# Side-chain swaps in a minibinder against NuoE

The target is NADH-quinone oxidoreductase subunit NuoE.

Target sequence: MKNECDVVEVIINKYGGNHDSVIAILQDIQSEYHYLPETALRVVAKNLELPLIQVYGVATFFKAFSLKPRGEHLIKLCVGTACHVRGAQPALDEVKRQLGIEAGETTEDMMFTLETVNCLGACALGPIMVVGEEYHGEMSPKKIKKILSDYKKATRSRRHDEIRVGT

Starting binder: GAARARAERDFRFPASLLRQLERMALNRAAGKGEAERERIRRVFKERLEELRKSYLKLAREKEEVTFEDLFAAFKAEYAPVEALFFNQ

All structures and changes in binding described here come from computation, not from measurement.

## Gln20 to Leu and Leu21 to Val

In the binder's first helix, Gln20 hydrogen-bonds to the target backbone at Asp20, Val22 and Ile23, while Leu21 rests against the target's Ile23 and Phe62. The variant looks like a large step backward in predicted binding. No reliable complex emerges, possibly because leucine cannot make glutamine's side-chain hydrogen bonds.

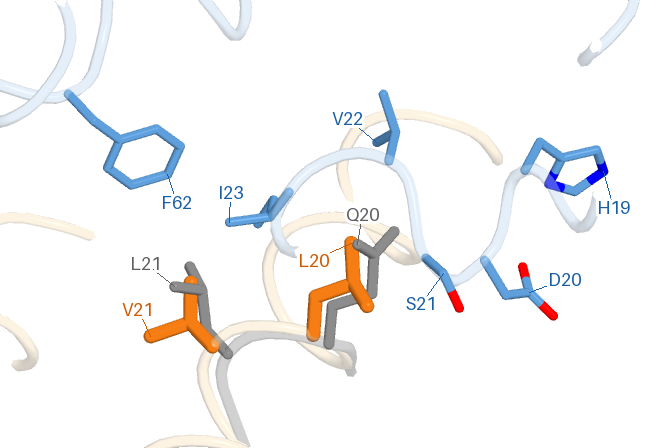
Gln20 to Leu and Leu21 to Val, overlaid on the earlier pose near target Asp20, Val22, Ile23 and Phe62, with old side chains gray, new ones orange and target residues blue. Dashes in these pictures mark polar contacts in a single prediction; the text counts only contacts that most of the models share.

## Leu21 to Val and Ala73 to Leu

The swap at binder Leu21 returns, paired with one at Ala73, which lies in the third helix without steady target contact. The predicted consequence is a gain, and this variant becomes the current lead.

Val21 only grazes the target's Ile23 and Phe62, and Leu73 makes no steady contact. Binder Phe67 now meets target Ile53 and Gln54, and binder Phe71 meets Gly57, while binder Phe13 leaves Leu50 and Val58. The helices may have resettled, though neither swap can be credited alone. Tolerance of Val21 points to Leu20 as the previous variant's problem.

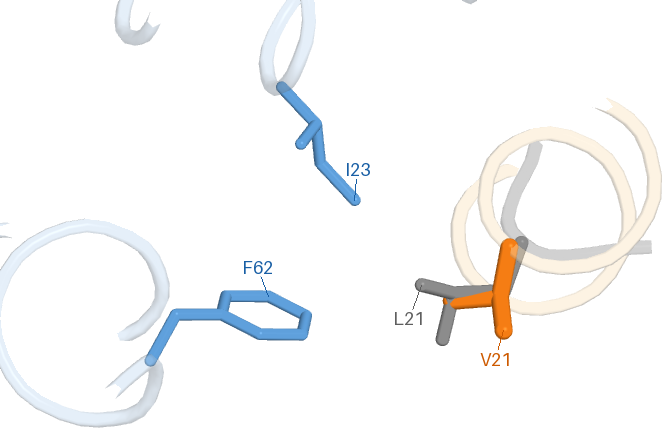
Leu21 to Val beside target Ile23 and Phe62.

## Gly1 to Ser and Gly31 to Pro

Both binder glycines lie in loops, with no steady hold on the target. The swaps make predicted binding much weaker, leaving no dependable pose. Contacts do not explain this, but rigid proline may distort the turn after the first helix.

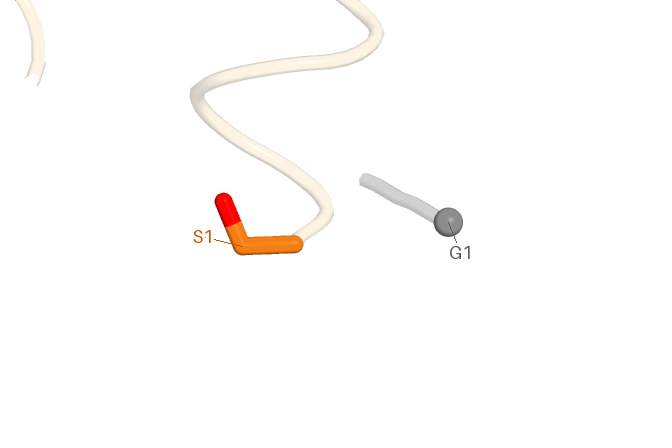
Gly1 to Ser, overlaid on the earlier pose, with no target residue close enough to draw.

## Leu17 to Ile and Gln20 to Glu

Binder Leu17 sits against the target's Ile23 and Val58, one helical turn from the hydrogen-bonding Gln20. Predicted affinity is far lower than the current lead's, and the binder's placement is uncertain. Glutamate lacks the amide's hydrogen-bond donor and would bring negative charge near target Asp20, a plausible cause.

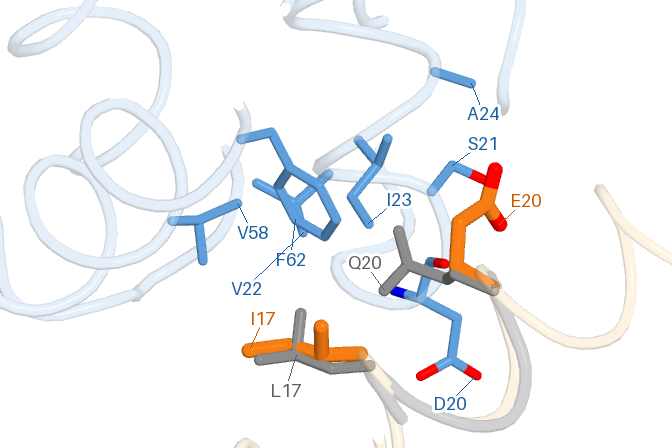
Leu17 to Ile and Gln20 to Glu near target Asp20, Ile23 and Val58.

## Arg23 to Tyr and Lys75 to Leu

Binder Arg23 hydrogen-bonds to the backbone of target Asp20, and binder Lys75 lies against target Phe61. In the model, this variant is a major setback, with no convincing complex. Tyrosine may be unable to reproduce arginine's bond, or leucine to match lysine's reach.

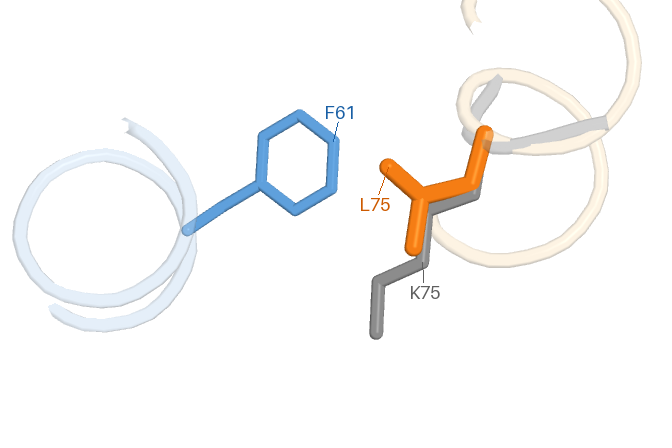
Lys75 to Leu, overlaid on the earlier pose beside target Phe61.

## Ser16 to Arg and Met24 to Ile

Binder Ser16 hydrogen-bonds to target Asp20, and binder Met24 leans on target Ile23. The computed result is a heavy loss, without a trustworthy pose. Arginine may be too bulky here despite its complementary charge, and branched isoleucine may fit less well than flexible methionine.

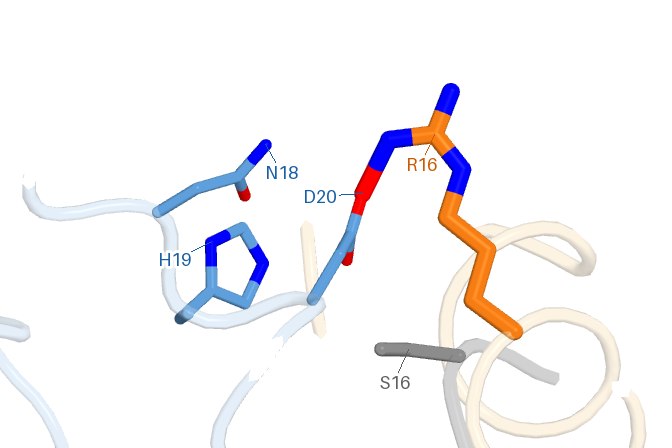
Ser16 to Arg near target Asn18, His19 and Asp20.

## Leu17 to Met and Gln20 to Leu

These swaps alter the binder's nonpolar contact with target Ile23 and Val58 and its hydrogen bonds to the nearby backbone. They weaken predicted binding sharply, and the complex is unresolved. As in the first variant, leucine at binder position 20 would leave target backbone groups without their partner.

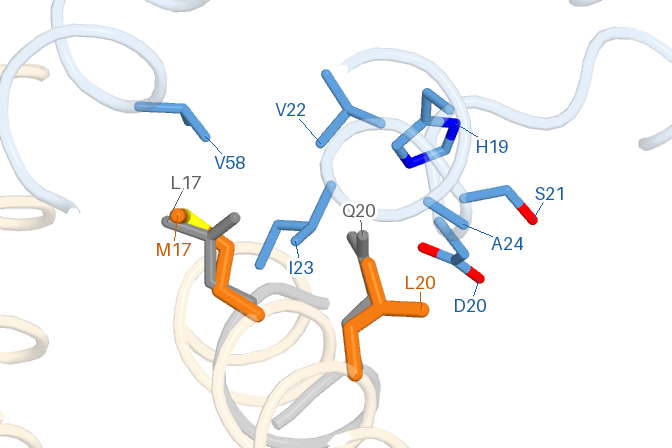
Leu17 to Met and Gln20 to Leu near target Asp20, Val22, Ile23 and Val58.

## Gln20 to Ser and Arg23 to Lys

Both original binder residues hydrogen-bond to the backbone of target Asp20. The variant's expected affinity falls far below the current lead's, with no reliable docking. Keeping polarity and charge appears insufficient: serine is probably too short, and lysine lacks arginine's broad hydrogen-bonding group.

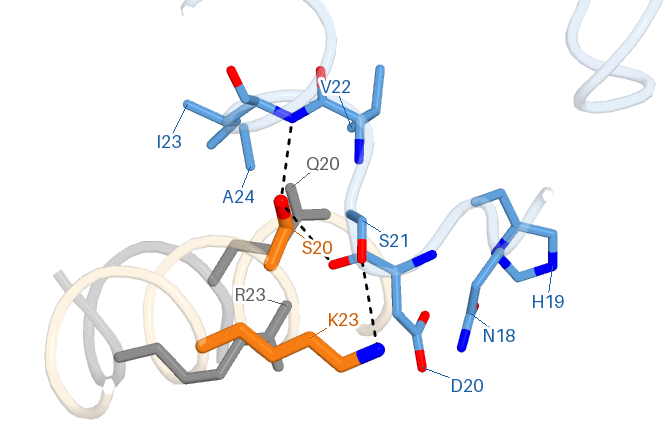
Gln20 to Ser and Arg23 to Lys beside the target stretch from Asn18 to Ala24.

## Leu48 to His and Lys57 to Arg

Both positions are in the binder's second helix and have no steady target contact. The variant looks like an improvement in predicted binding and becomes the current lead, retaining Val21 and Leu73.

Neither new residue engages the target, but binder Arg19 gains a salt bridge to target Asp20. Any benefit is probably indirect.

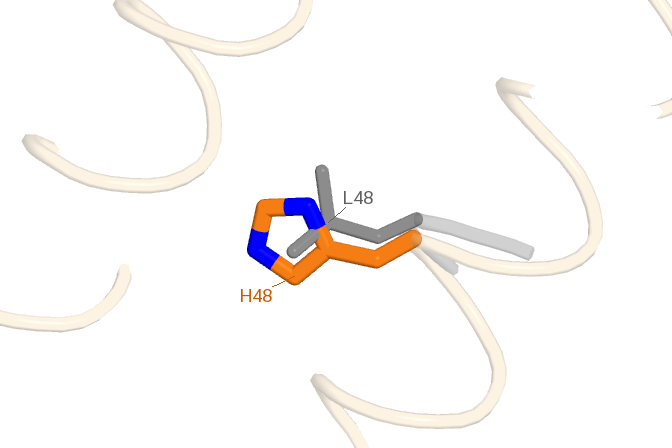
Leu48 to His, with no target residue close enough to draw.

## Leu17 to Ser and Tyr78 to Phe

Binder Leu17 covers target Ile23 and Val58, while Tyr78, in the third helix, lies against target Phe61 and Phe62. The predicted effect is a large loss, and no credible pose remains. Small, polar serine likely leaves the nonpolar patch poorly covered, although losing tyrosine's hydroxyl could also matter.

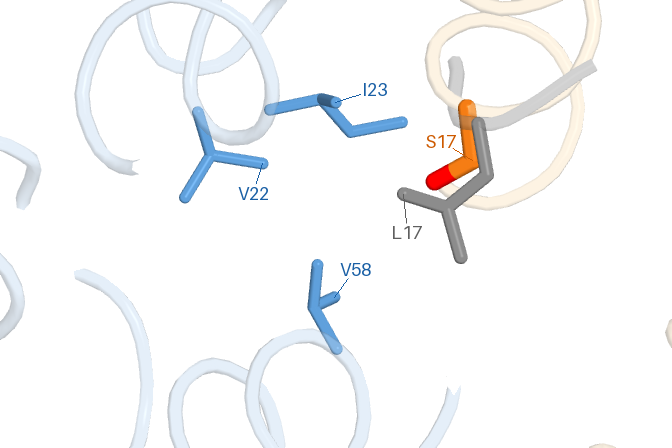
Leu17 to Ser, overlaid on the earlier pose near target Val22, Ile23 and Val58.

## Phe67 to Arg and Phe71 to Leu

Binder Phe67 contacts target Ile53 and Gln54, and binder Phe71 contacts Gly57 and Phe61. The swaps make modelled binding much weaker, with no settled arrangement. Broad, flat rings probably cover the target helix around its small glycine better than a charged or smaller side chain can.

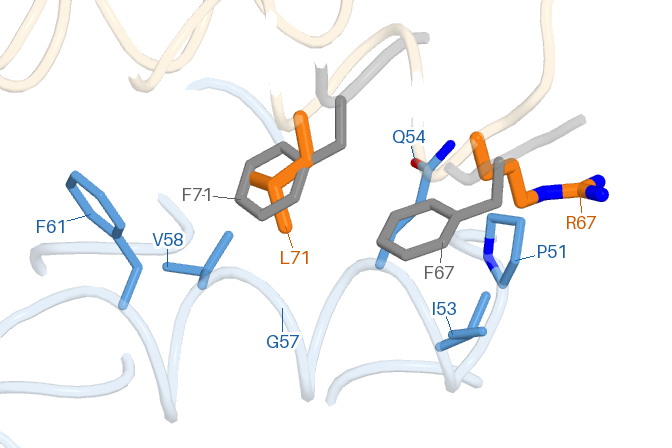
Phe67 to Arg and Phe71 to Leu near target Ile53, Gln54, Gly57 and Phe61.

## Pro14 to Ile and Leu56 to Glu

Neither Pro14, in the binder's first helix, nor Leu56, in its second, touches the target steadily. Predicted affinity is higher than the current lead's, so both swaps are carried forward.

The new residues also stay off the interface. Binder Asp10 gains a hydrogen bond to target Gln54, and binder Phe13 moves from Gln54 onto Val22 and Leu50. Binder Ser16 loses its bond to target Asp20, and binder Phe67 leaves Ile53. Removing proline may regularize the first helix, though that effect is not isolated.

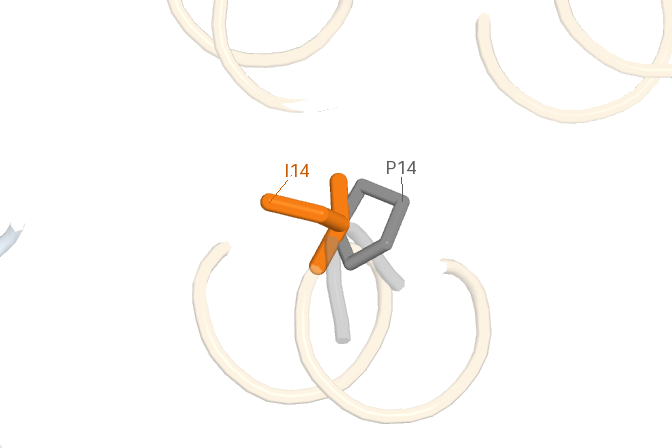
Pro14 to Ile, with no target residue close enough to draw.

## Asp10 to Arg and Pro80 to Ile

Binder Asp10 hydrogen-bonds to target Gln54, while Pro80, in the third helix, has no steady contact. The prediction looks like a wash, and the current lead stays.

Arg10 only brushes Gln54, and Ile80 remains off the target. Binder Phe13 regains Gln54, while binder Val21 loses target Phe62. The Asp10 bond therefore seems dispensable.

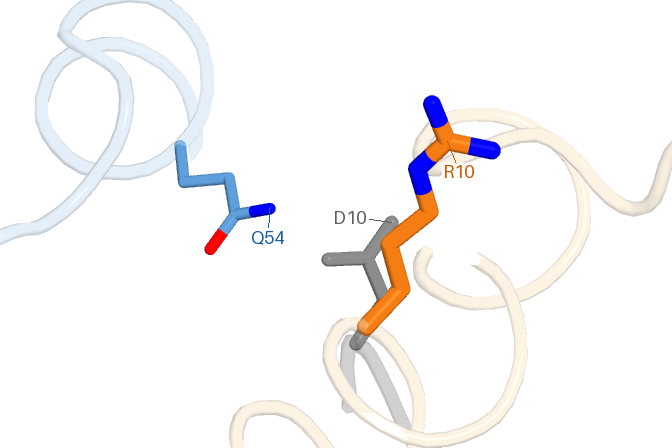
Asp10 to Arg beside target Gln54.

## Lys53 to Arg and Leu70 to Ala

These positions, in the binder's second and third helices, lack steady target contacts. The computed outcome is essentially no difference, and neither swap is kept. The interface is unchanged, consistent with both residues lying outside it.

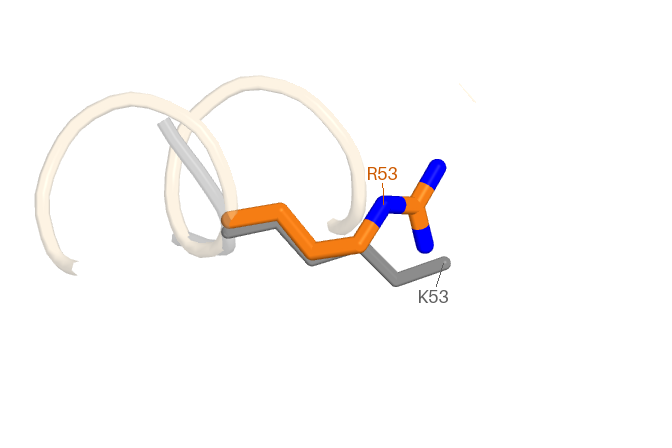
Lys53 to Arg, with no target residue close enough to draw.

## Phe13 to Ser and Arg19 to Lys

Binder Phe13 nestles among target His19, Val22, Leu50 and Val58, and binder Arg19 forms a salt bridge with target Asp20. The swaps greatly weaken predicted binding.

Ser13 only skims target Leu50 and Gln54, and Lys19 makes no steady contact. Binder Ser16 recovers its hydrogen bond to Asp20, apparently too little to offset the missing ring and salt bridge.

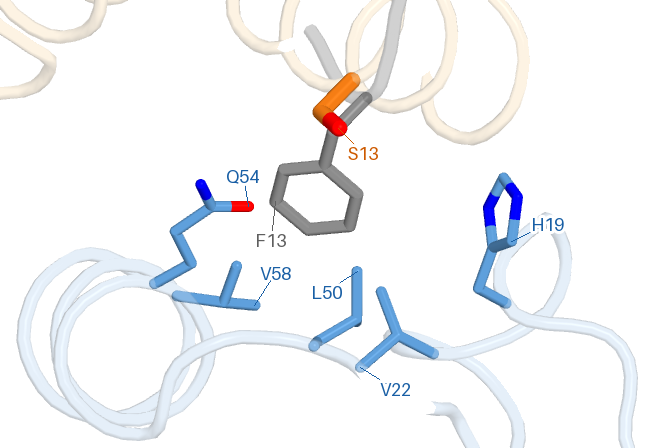
Phe13 to Ser near target His19, Val22, Leu50, Gln54 and Val58.

## Leu17 to Ile and Tyr78 to Asp

Binder Leu17 contacts target Ile23 and Val58, and binder Tyr78 contacts Phe61 and Phe62. Predicted affinity is much lower than the current lead's.

Ile17 keeps both partners, whereas Asp78 has none. Binder Phe74 loses target Phe62, and the Arg19 salt bridge disappears. Fresh contacts from binder Phe13, Met24 and Phe67 do not compensate. The likelier cause is aspartate, whose short, charged side chain suits the aromatic patch poorly.

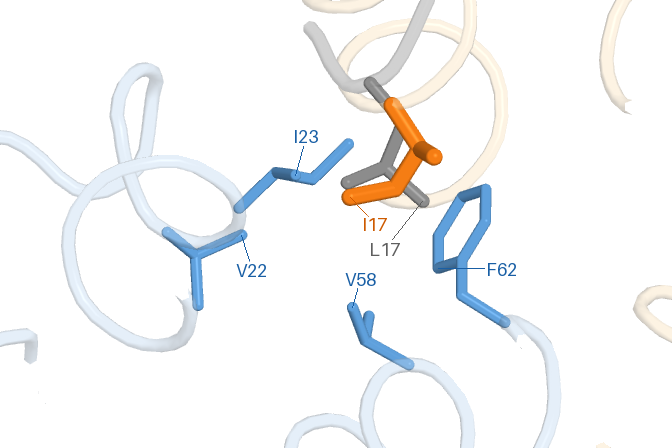
Leu17 to Ile near target Val22, Ile23, Val58 and Phe62.

## The final design and the target's preferences

The best design carries Ile14, Val21, His48, Glu56, Arg57 and Leu73. Its predicted binding is far better than the starting binder's, and its interface is modelled with confidence.

Final binder: GAARARAERDFRFIASLLRQVERMALNRAAGKGEAERERIRRVFKERHEELRKSYERLAREKEEVTFEDLFALFKAEYAPVEALFFNQ

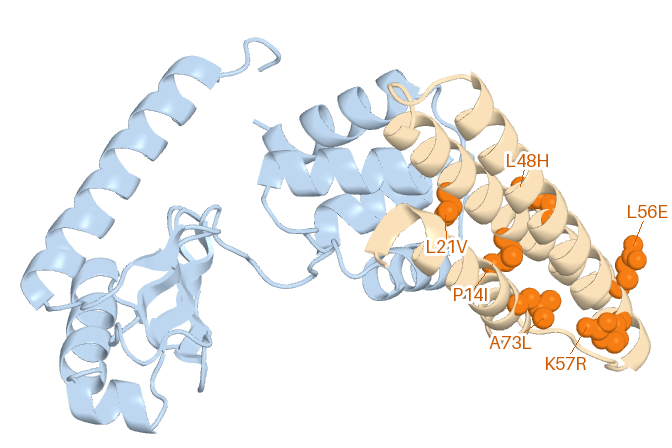
The final complex, with the target pale blue, the binder pale orange and side chains that differ from the start as orange spheres.

Because swaps come in pairs, preferences at single positions are inferences. At the target stretch from His19 to Ile23, the predictions favor binder Gln20, whose amide can both donate and accept hydrogen bonds, flanked by Arg19 for the Asp20 side chain and Arg23 for its backbone. Every variant replacing Gln20 is predicted to bind far worse.

Over target Val22, Ile23, Leu50 and Val58, they favor nonpolar bulk from binder Phe13, Leu17 and Met24, while valine suffices at binder position 21. From target Gln54 to Phe62, they favor the binder's aromatic Phe67, Phe71, Phe74 and Tyr78. Binder Lys75 also lies against Phe61, and binder Glu82 pairs with target Lys63, a contact left untested.

The predictions argue against small or charged replacements for the binder's interface rings, and possibly against proline in the loop at position 31. They favor preserving the main contacts and varying the positions around them, where the predicted gains arise.